Client: My target is the ribonuclease P protein component from Chloroflexota: MNRSFSLRSGSEFQRVWENGKSWSHPLLILRAYANGTEVSRFGFVAGKKVGKAVERNRAKRLLREAVRHRLKGIAPGWDIVFIARRDAEDAEFKAIDQAVENLLTRAHLFKFPIP

The starting nanobody, numbered sequentially along its chain, is: QVQLVETGGGLVQPGGSLRLSCTASGFTFDIYYWRWVRQAPGKGLEWLSGIDDEGGITTYADSVKGRFTISRDNAKNTLYLQMNSLQPDDTAVYFCAALTLDDSGPYGPVKDKSYWGQGTQVTVSS

The two are predicted to dock like this:
Amino acid sequence: MNRSFSLRSGSEFQRVWENGKSWSHPLLILRAYANGTEVSRFGFVAGKKVGKAVERNRAKRLLREAVRHRLKGIAPGWDIVFIARRDAEDAEFKAIDQAVENLLTRAHLFKFPIP
Amino acid sequence: QVQLVETGGGLVQPGGSLRLSCTASGFTFDIYYWRWVRQAPGKGLEWLSGIDDEGGITTYADSVKGRFTISRDNAKNTLYLQMNSLQPDDTAVYFCAALTLDDSGPYGPVKDKSYWGQGTQVTVSS
Repeated sequence: MNRSFSLRSGSEFQRVWENGKSWSHPLLILRAYANGTEVSRFGFVAGKKVGKAVERNRAKRLLREAVRHRLKGIAPGWDIVFIARRDAEDAEFKAIDQAVENLLTRAHLFKFPIP
Repeated sequence: QVQLVETGGGLVQPGGSLRLSCTASGFTFDIYYWRWVRQAPGKGLEWLSGIDDEGGITTYADSVKGRFTISRDNAKNTLYLQMNSLQPDDTAVYFCAALTLDDSGPYGPVKDKSYWGQGTQVTVSS
């Protein structure tokens, strides 16, 4: 993912963790915070319940790819963190991709409503 | 039983240093964000520093930037605050706090859940 769309600074992460709102899915949690700018940024977290380092890194890679596929459709001005849950450990990309879309829809984070 | 326990406080002369520790026990879930907060006598809570789940991203309040360093040791479930160049106005009770997310299951509501230690006293005086 392009670095301009990545959460990189401590203050960006702090605001999401201190002030964000979360939505849950069987595979993922989405946490979002309106950042007051014209740019959305993304962070990816996989806790120890997902598995060892290999499994956690795989889950984060799949999440980055899912976001990349729809990046232009996502509403600007949001700092968004995706958190992989235990069942993301062995999920296929298609399941992760569908979970990302579900969460973005329920959080109203697409530029245009999806019926 | 979930607990956070701070240690390492004490009395120190101006210009001195202390290292605070916060050990987490009884957690069966991930801690996504840890932070240090202090409360000076008669004052409200002041956020000082935060660190993410893997320790790669740290944040500091302007009042402590350059003097304080947050770090963590995930193998020991321990958060640290190295405090240098201490001054009398750093006198406070110092708390660690851990943020996790509590959810009712898939598609259910997700709530922030913060756990706090009991605090450790730091006194900076001649």

Where does it sit?

Consultant: CDR1 and CDR2 cover a target helix bearing F13, Q14, W17 and E18, and reach the target's basic K48 and K60. CDR3 lies along target strand S22 to H25. The structures are modeled, so read every binding effect as a prediction, not a measurement.

Client: What do E54D and G55D in CDR2 do, together with D112S in CDR3?

Consultant: They are predicted to improve binding, and all three are kept. The shorter D54 retains the salt bridge to target K60, while adding contact with target V45 and a hydrogen bond to the A46 backbone. D55 also pairs with that lysine, where glycine had no lasting contact. S112 trades a salt bridge with target R31 for a hydrogen bond. This mutant alone cannot apportion the credit.

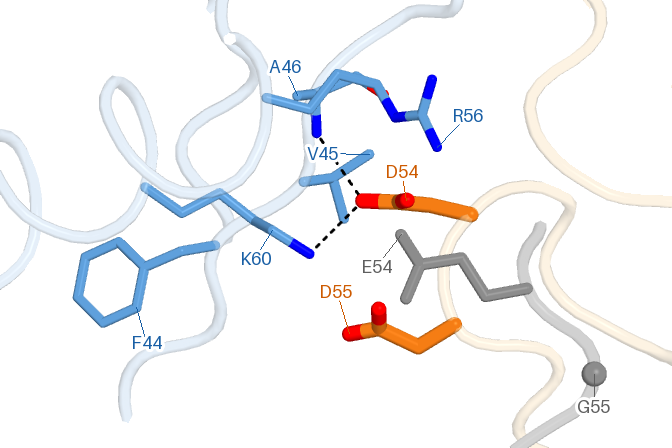
E54D and G55D near target V45, A46 and K60, with old side chains gray, new ones orange and target residues blue. Only one of the repeated predictions is pictured each time, with dashes for its possible hydrogen bonds; the text counts only contacts that most of the models share.

Client: What about R35H in CDR1?

Consultant: Computed binding goes down sharply. Arginine forms a salt bridge with target E18, whereas histidine meets target G10 and Q14 in a shifted pose. Shorter and mostly neutral, histidine probably cannot replace that charge pair.

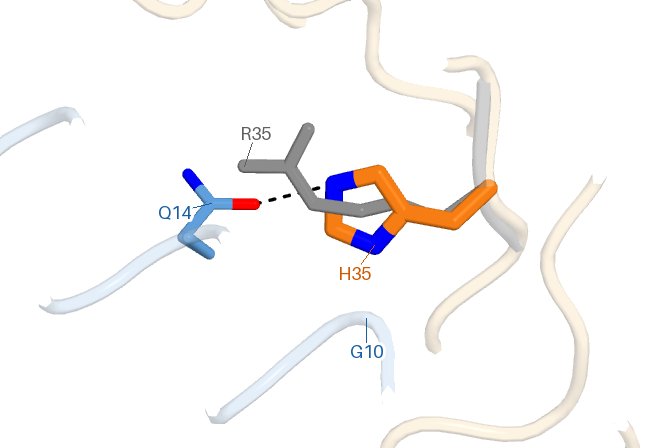
R35H near target G10 and Q14, with the old binder laid onto the new pose.

Client: And L101D in CDR3?

Consultant: It is expected to reduce affinity greatly. Leucine rests against I29 on the target's sheet, and a charge is probably costly on that nonpolar surface. The mutant has no reliable pose, so its contacts are unknown.

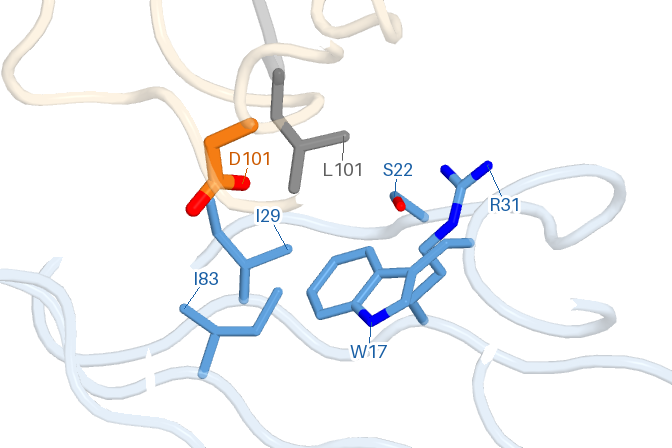
L101D laid onto the earlier pose, near target W17, I29 and R31.

Client: What if S112D restores the original aspartate?

Consultant: That is predicted to weaken binding, although the hydrogen bond to target R31 becomes a salt bridge again. The contacts do not explain this; perhaps the bridge fails to repay the cost of stripping water from aspartate. Serine stays.

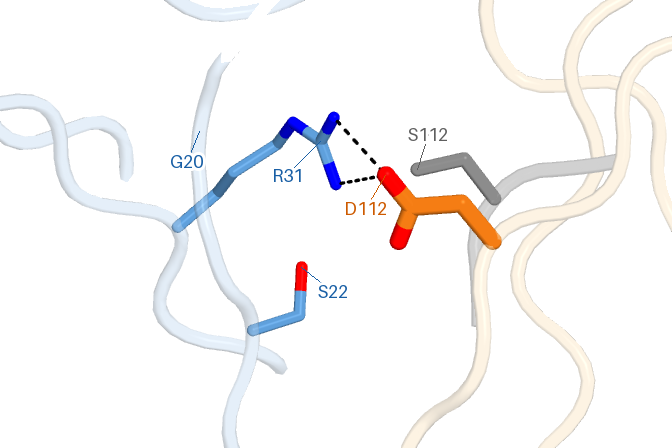
S112D beside target S22 and R31.

Client: How does D53K in CDR2 fare?

Consultant: This mutant is expected to be a much weaker binder. In the best design so far, D53 forms a salt bridge with target K48. Lysine touches target G47 instead, and binder T28 and T59 lose hydrogen bonds. Facing a basic patch with positive charge is the likely problem.

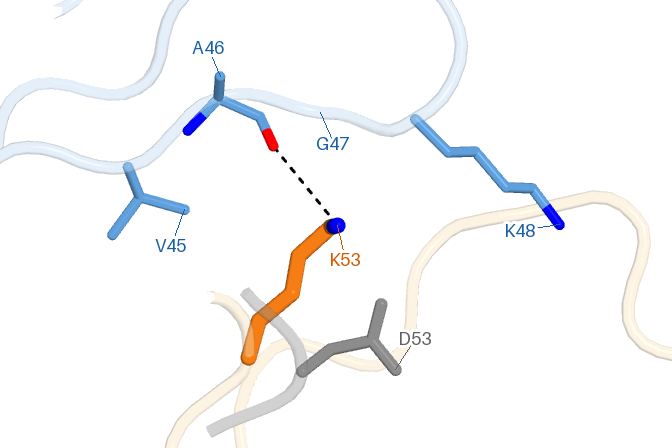
D53K near target G47 and K48.

Client: Suppose D30N and Y33F in CDR1 come with Y107D in CDR3?

Consultant: Together they are predicted to impair binding. N30 still touches target G47, and F33 still meets target Q14 and W17. Y107, however, lies against target H25, P26 and R106 and makes backbone hydrogen bonds, while aspartate only grazes the area. Losing that ring is a plausible cause, though it is not isolated.

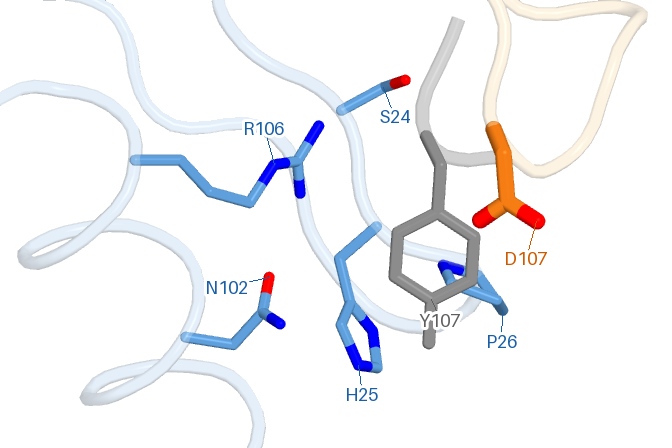
Y107D near target S24, H25, P26 and R106.

Client: What about Y33N, D53Y and L99A, one in each CDR?

Consultant: Computed binding goes down steeply, and no pose is trustworthy. The mutations remove the Y33 ring and most of the L99 side chain, both of which touch target W17, plus the charge that pairs with target K48. Any of these losses could matter.

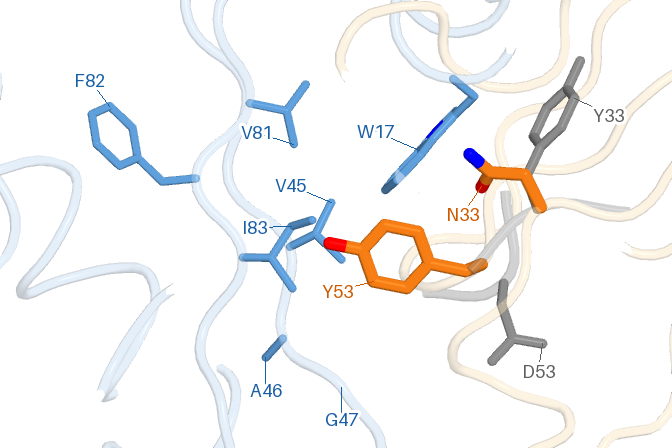
D53Y and Y33N laid onto the earlier pose, near target W17, V45 and G47.

Client: And D52E in CDR2?

Consultant: It is expected to enhance affinity, and joins the best design so far. Aspartate hardly reaches target W17, while glutamate sits against both F13 and W17 on that helix. The charge is unchanged, so the extra methylene probably helps through reach and packing.

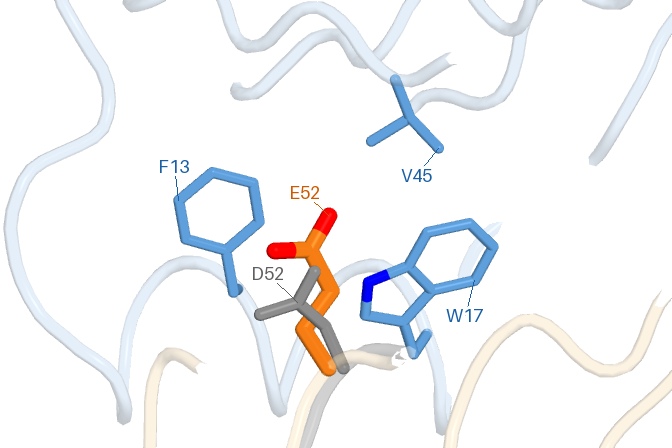
D52E beside target F13, W17 and V45.

Client: What does Y33R do?

Consultant: It is predicted to weaken binding severely. Tyrosine spans target Q14, W17 and E18, but arginine touches only target G10, without pairing with the glutamate. This helix face seems to suit an aromatic ring better than a flexible, charged chain.

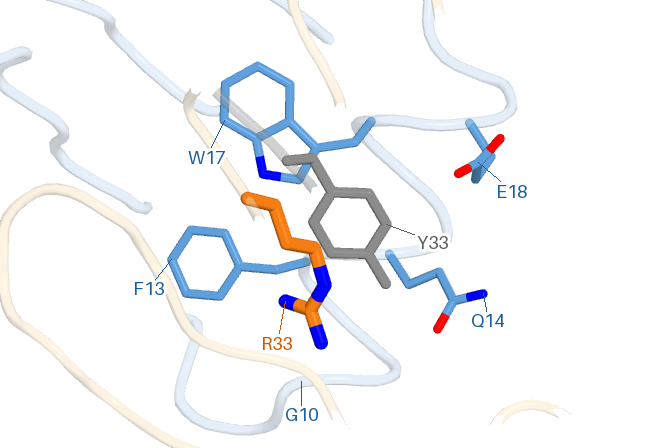
Y33R near target G10, Q14, W17 and E18.

Client: How about Y32I, T58L and L99G, again across the three CDRs?

Consultant: They are expected to reduce affinity. I32 keeps tyrosine's contact with target W17 but loses target I83, and G99 gives up leucine's hold on that tryptophan. Position 58 has little contact either way. The salt bridge from binder R35 to target E18 also disappears. Thinner packing around the tryptophan may be responsible, but no single mutation can be blamed.

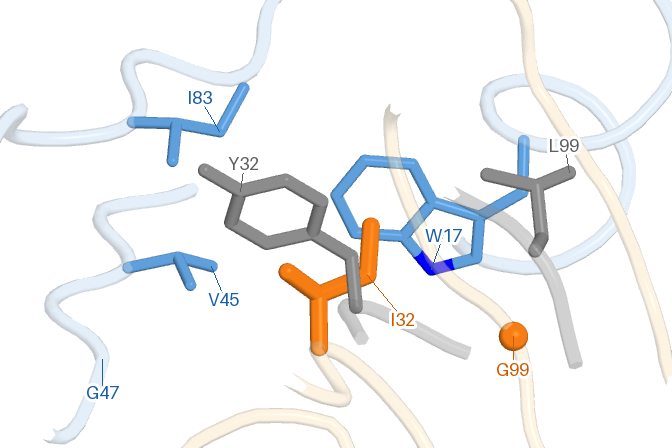
Y32I and L99G near target W17 and I83.

Client: And Y32E alone?

Consultant: Computed binding goes far down. Glutamate still touches target W17 and gains a salt bridge to target K49, but loses target I83, while binder D30 lets go of target G47 and K48. The new charge pair apparently cannot replace a ring spanning two hydrophobic residues.

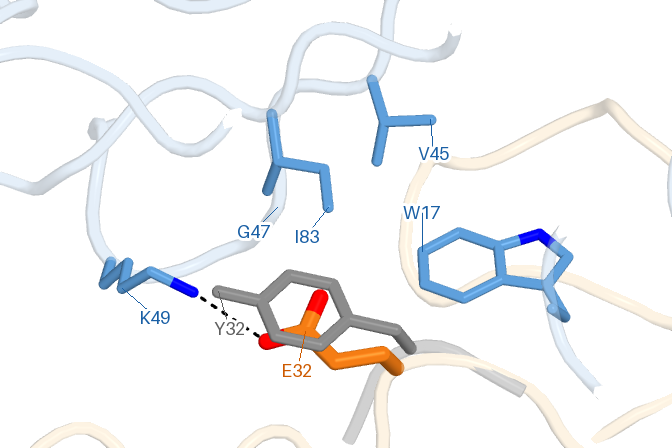
Y32E near target W17, K49 and I83.

Client: What happens with I57R in CDR2?

Consultant: It is predicted to strengthen binding, and is carried forward. Arginine preserves isoleucine's contact with target F13, adds target G10, and hydrogen-bonds to the backbone of target R8. Binder T59 and D103 gain hydrogen bonds too. A long chain with a polar tip probably suits this spot, where a target loop enters the helix.

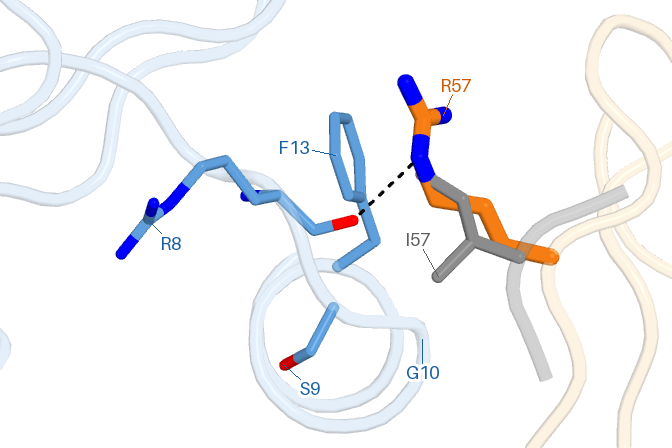
I57R beside target R8, G10 and F13.

Client: And S112R?

Consultant: Computed binding is essentially unchanged, so serine remains. In the best design so far, S112 only brushes target R31. Arginine gains a salt bridge and a hydrogen bond with target E18, but brings its positive charge close to target R31. Attraction and repulsion may cancel.

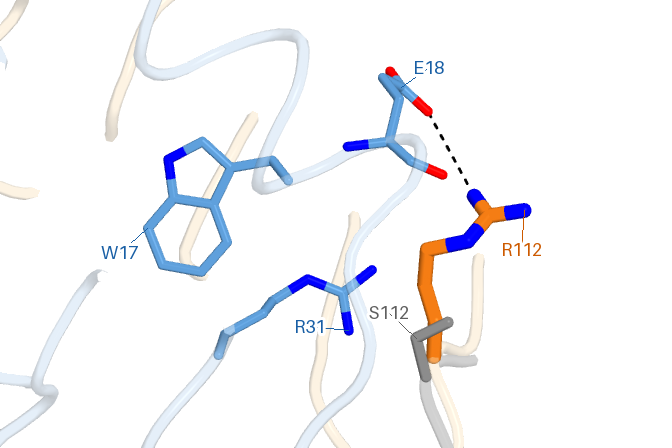
S112R near target E18 and R31.

Client: What about Y32F with G108N and V110N in CDR3?

Consultant: This mutant is expected to be a far weaker binder, with a different pose. F32 keeps target W17 and swaps target I83 for V45. G108 and V110 pair backbone to backbone with target S24 and S22, and valine also packs along that strand; neither asparagine holds a contact. Disrupted strand pairing is a likely cause, though the three effects cannot be separated.

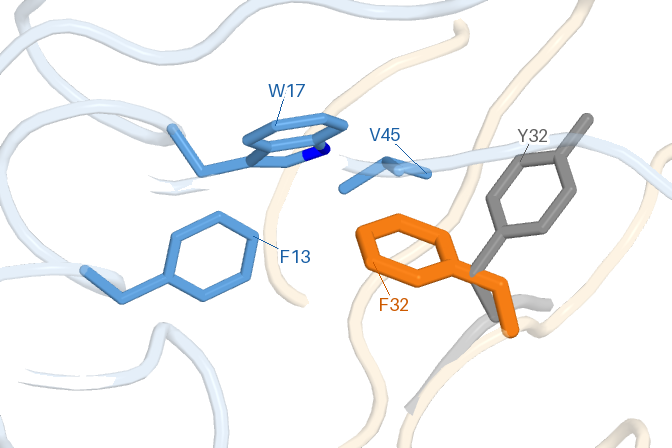
Y32F near target W17 and V45, with the old binder laid onto the new pose.

Client: How do E52R, D55R and R57Y in CDR2 fare?

Consultant: They are predicted to impair binding greatly. R52 keeps target F13 but loses W17, R55 forfeits the salt bridge to target K60, and Y57 touches target R8 without the hydrogen bond. The pose shifts, and binder Y33 leaves target W17 and E18. Two acid-to-arginine swaps near a basic surface plausibly contribute.

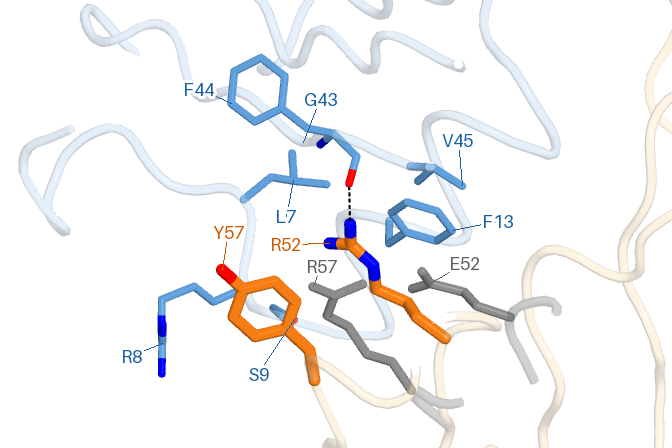
E52R and R57Y near target R8, F13 and V45.

Client: Which design is best overall?

Consultant: The one carrying D52E, E54D, G55D, I57R and D112S, which has a confidently modeled interface and is predicted to bind far more strongly than the start: QVQLVETGGGLVQPGGSLRLSCTASGFTFDIYYWRWVRQAPGKGLEWLSGIEDDDGRTTYADSVKGRFTISRDNAKNTLYLQMNSLQPDDTAVYFCAALTLDDSGPYGPVKSKSYWGQGTQVTVSS

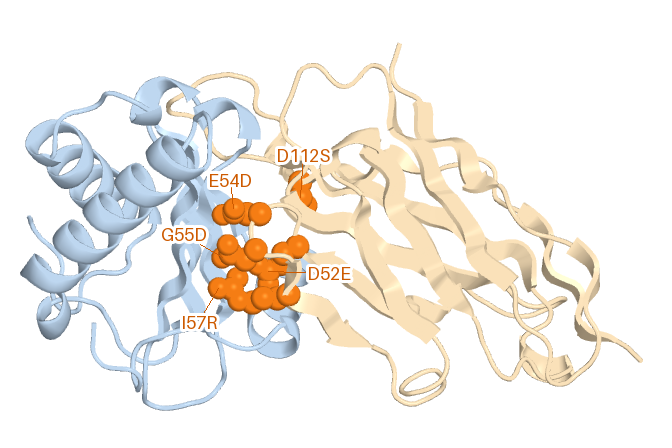
The final complex, with the target pale blue, the binder pale orange and side chains that differ from the start as orange spheres.

Client: So what does this target want from a binder?

Consultant: The predictions favor three features. One is packing around target F13 and W17, from aromatic rings at binder positions 32 and 33, leucine at 99 and glutamate at 52. Binder R35 and R57 flank this patch, reaching target E18 and the R8 backbone.

Another is an acidic CDR2 stretch, with aspartates at 53, 54 and 55 facing target K48 and K60.

The third is a close fit of CDR3 to the target's sheet: L101 on target I29, G108 and V110 paired with the strand, and Y107 against target H25, P26 and R106. Support for binder positions 54, 55, 99, 107, 108 and 110 rests on contacts and combined mutations, so it is less certain.

The predictions argue against positive charge facing the target's lysines, charged replacements at binder 32, 33 or 101, and histidine at 35. At 112 they favor serine over aspartate, so judge a new salt bridge by its surroundings and by what it displaces.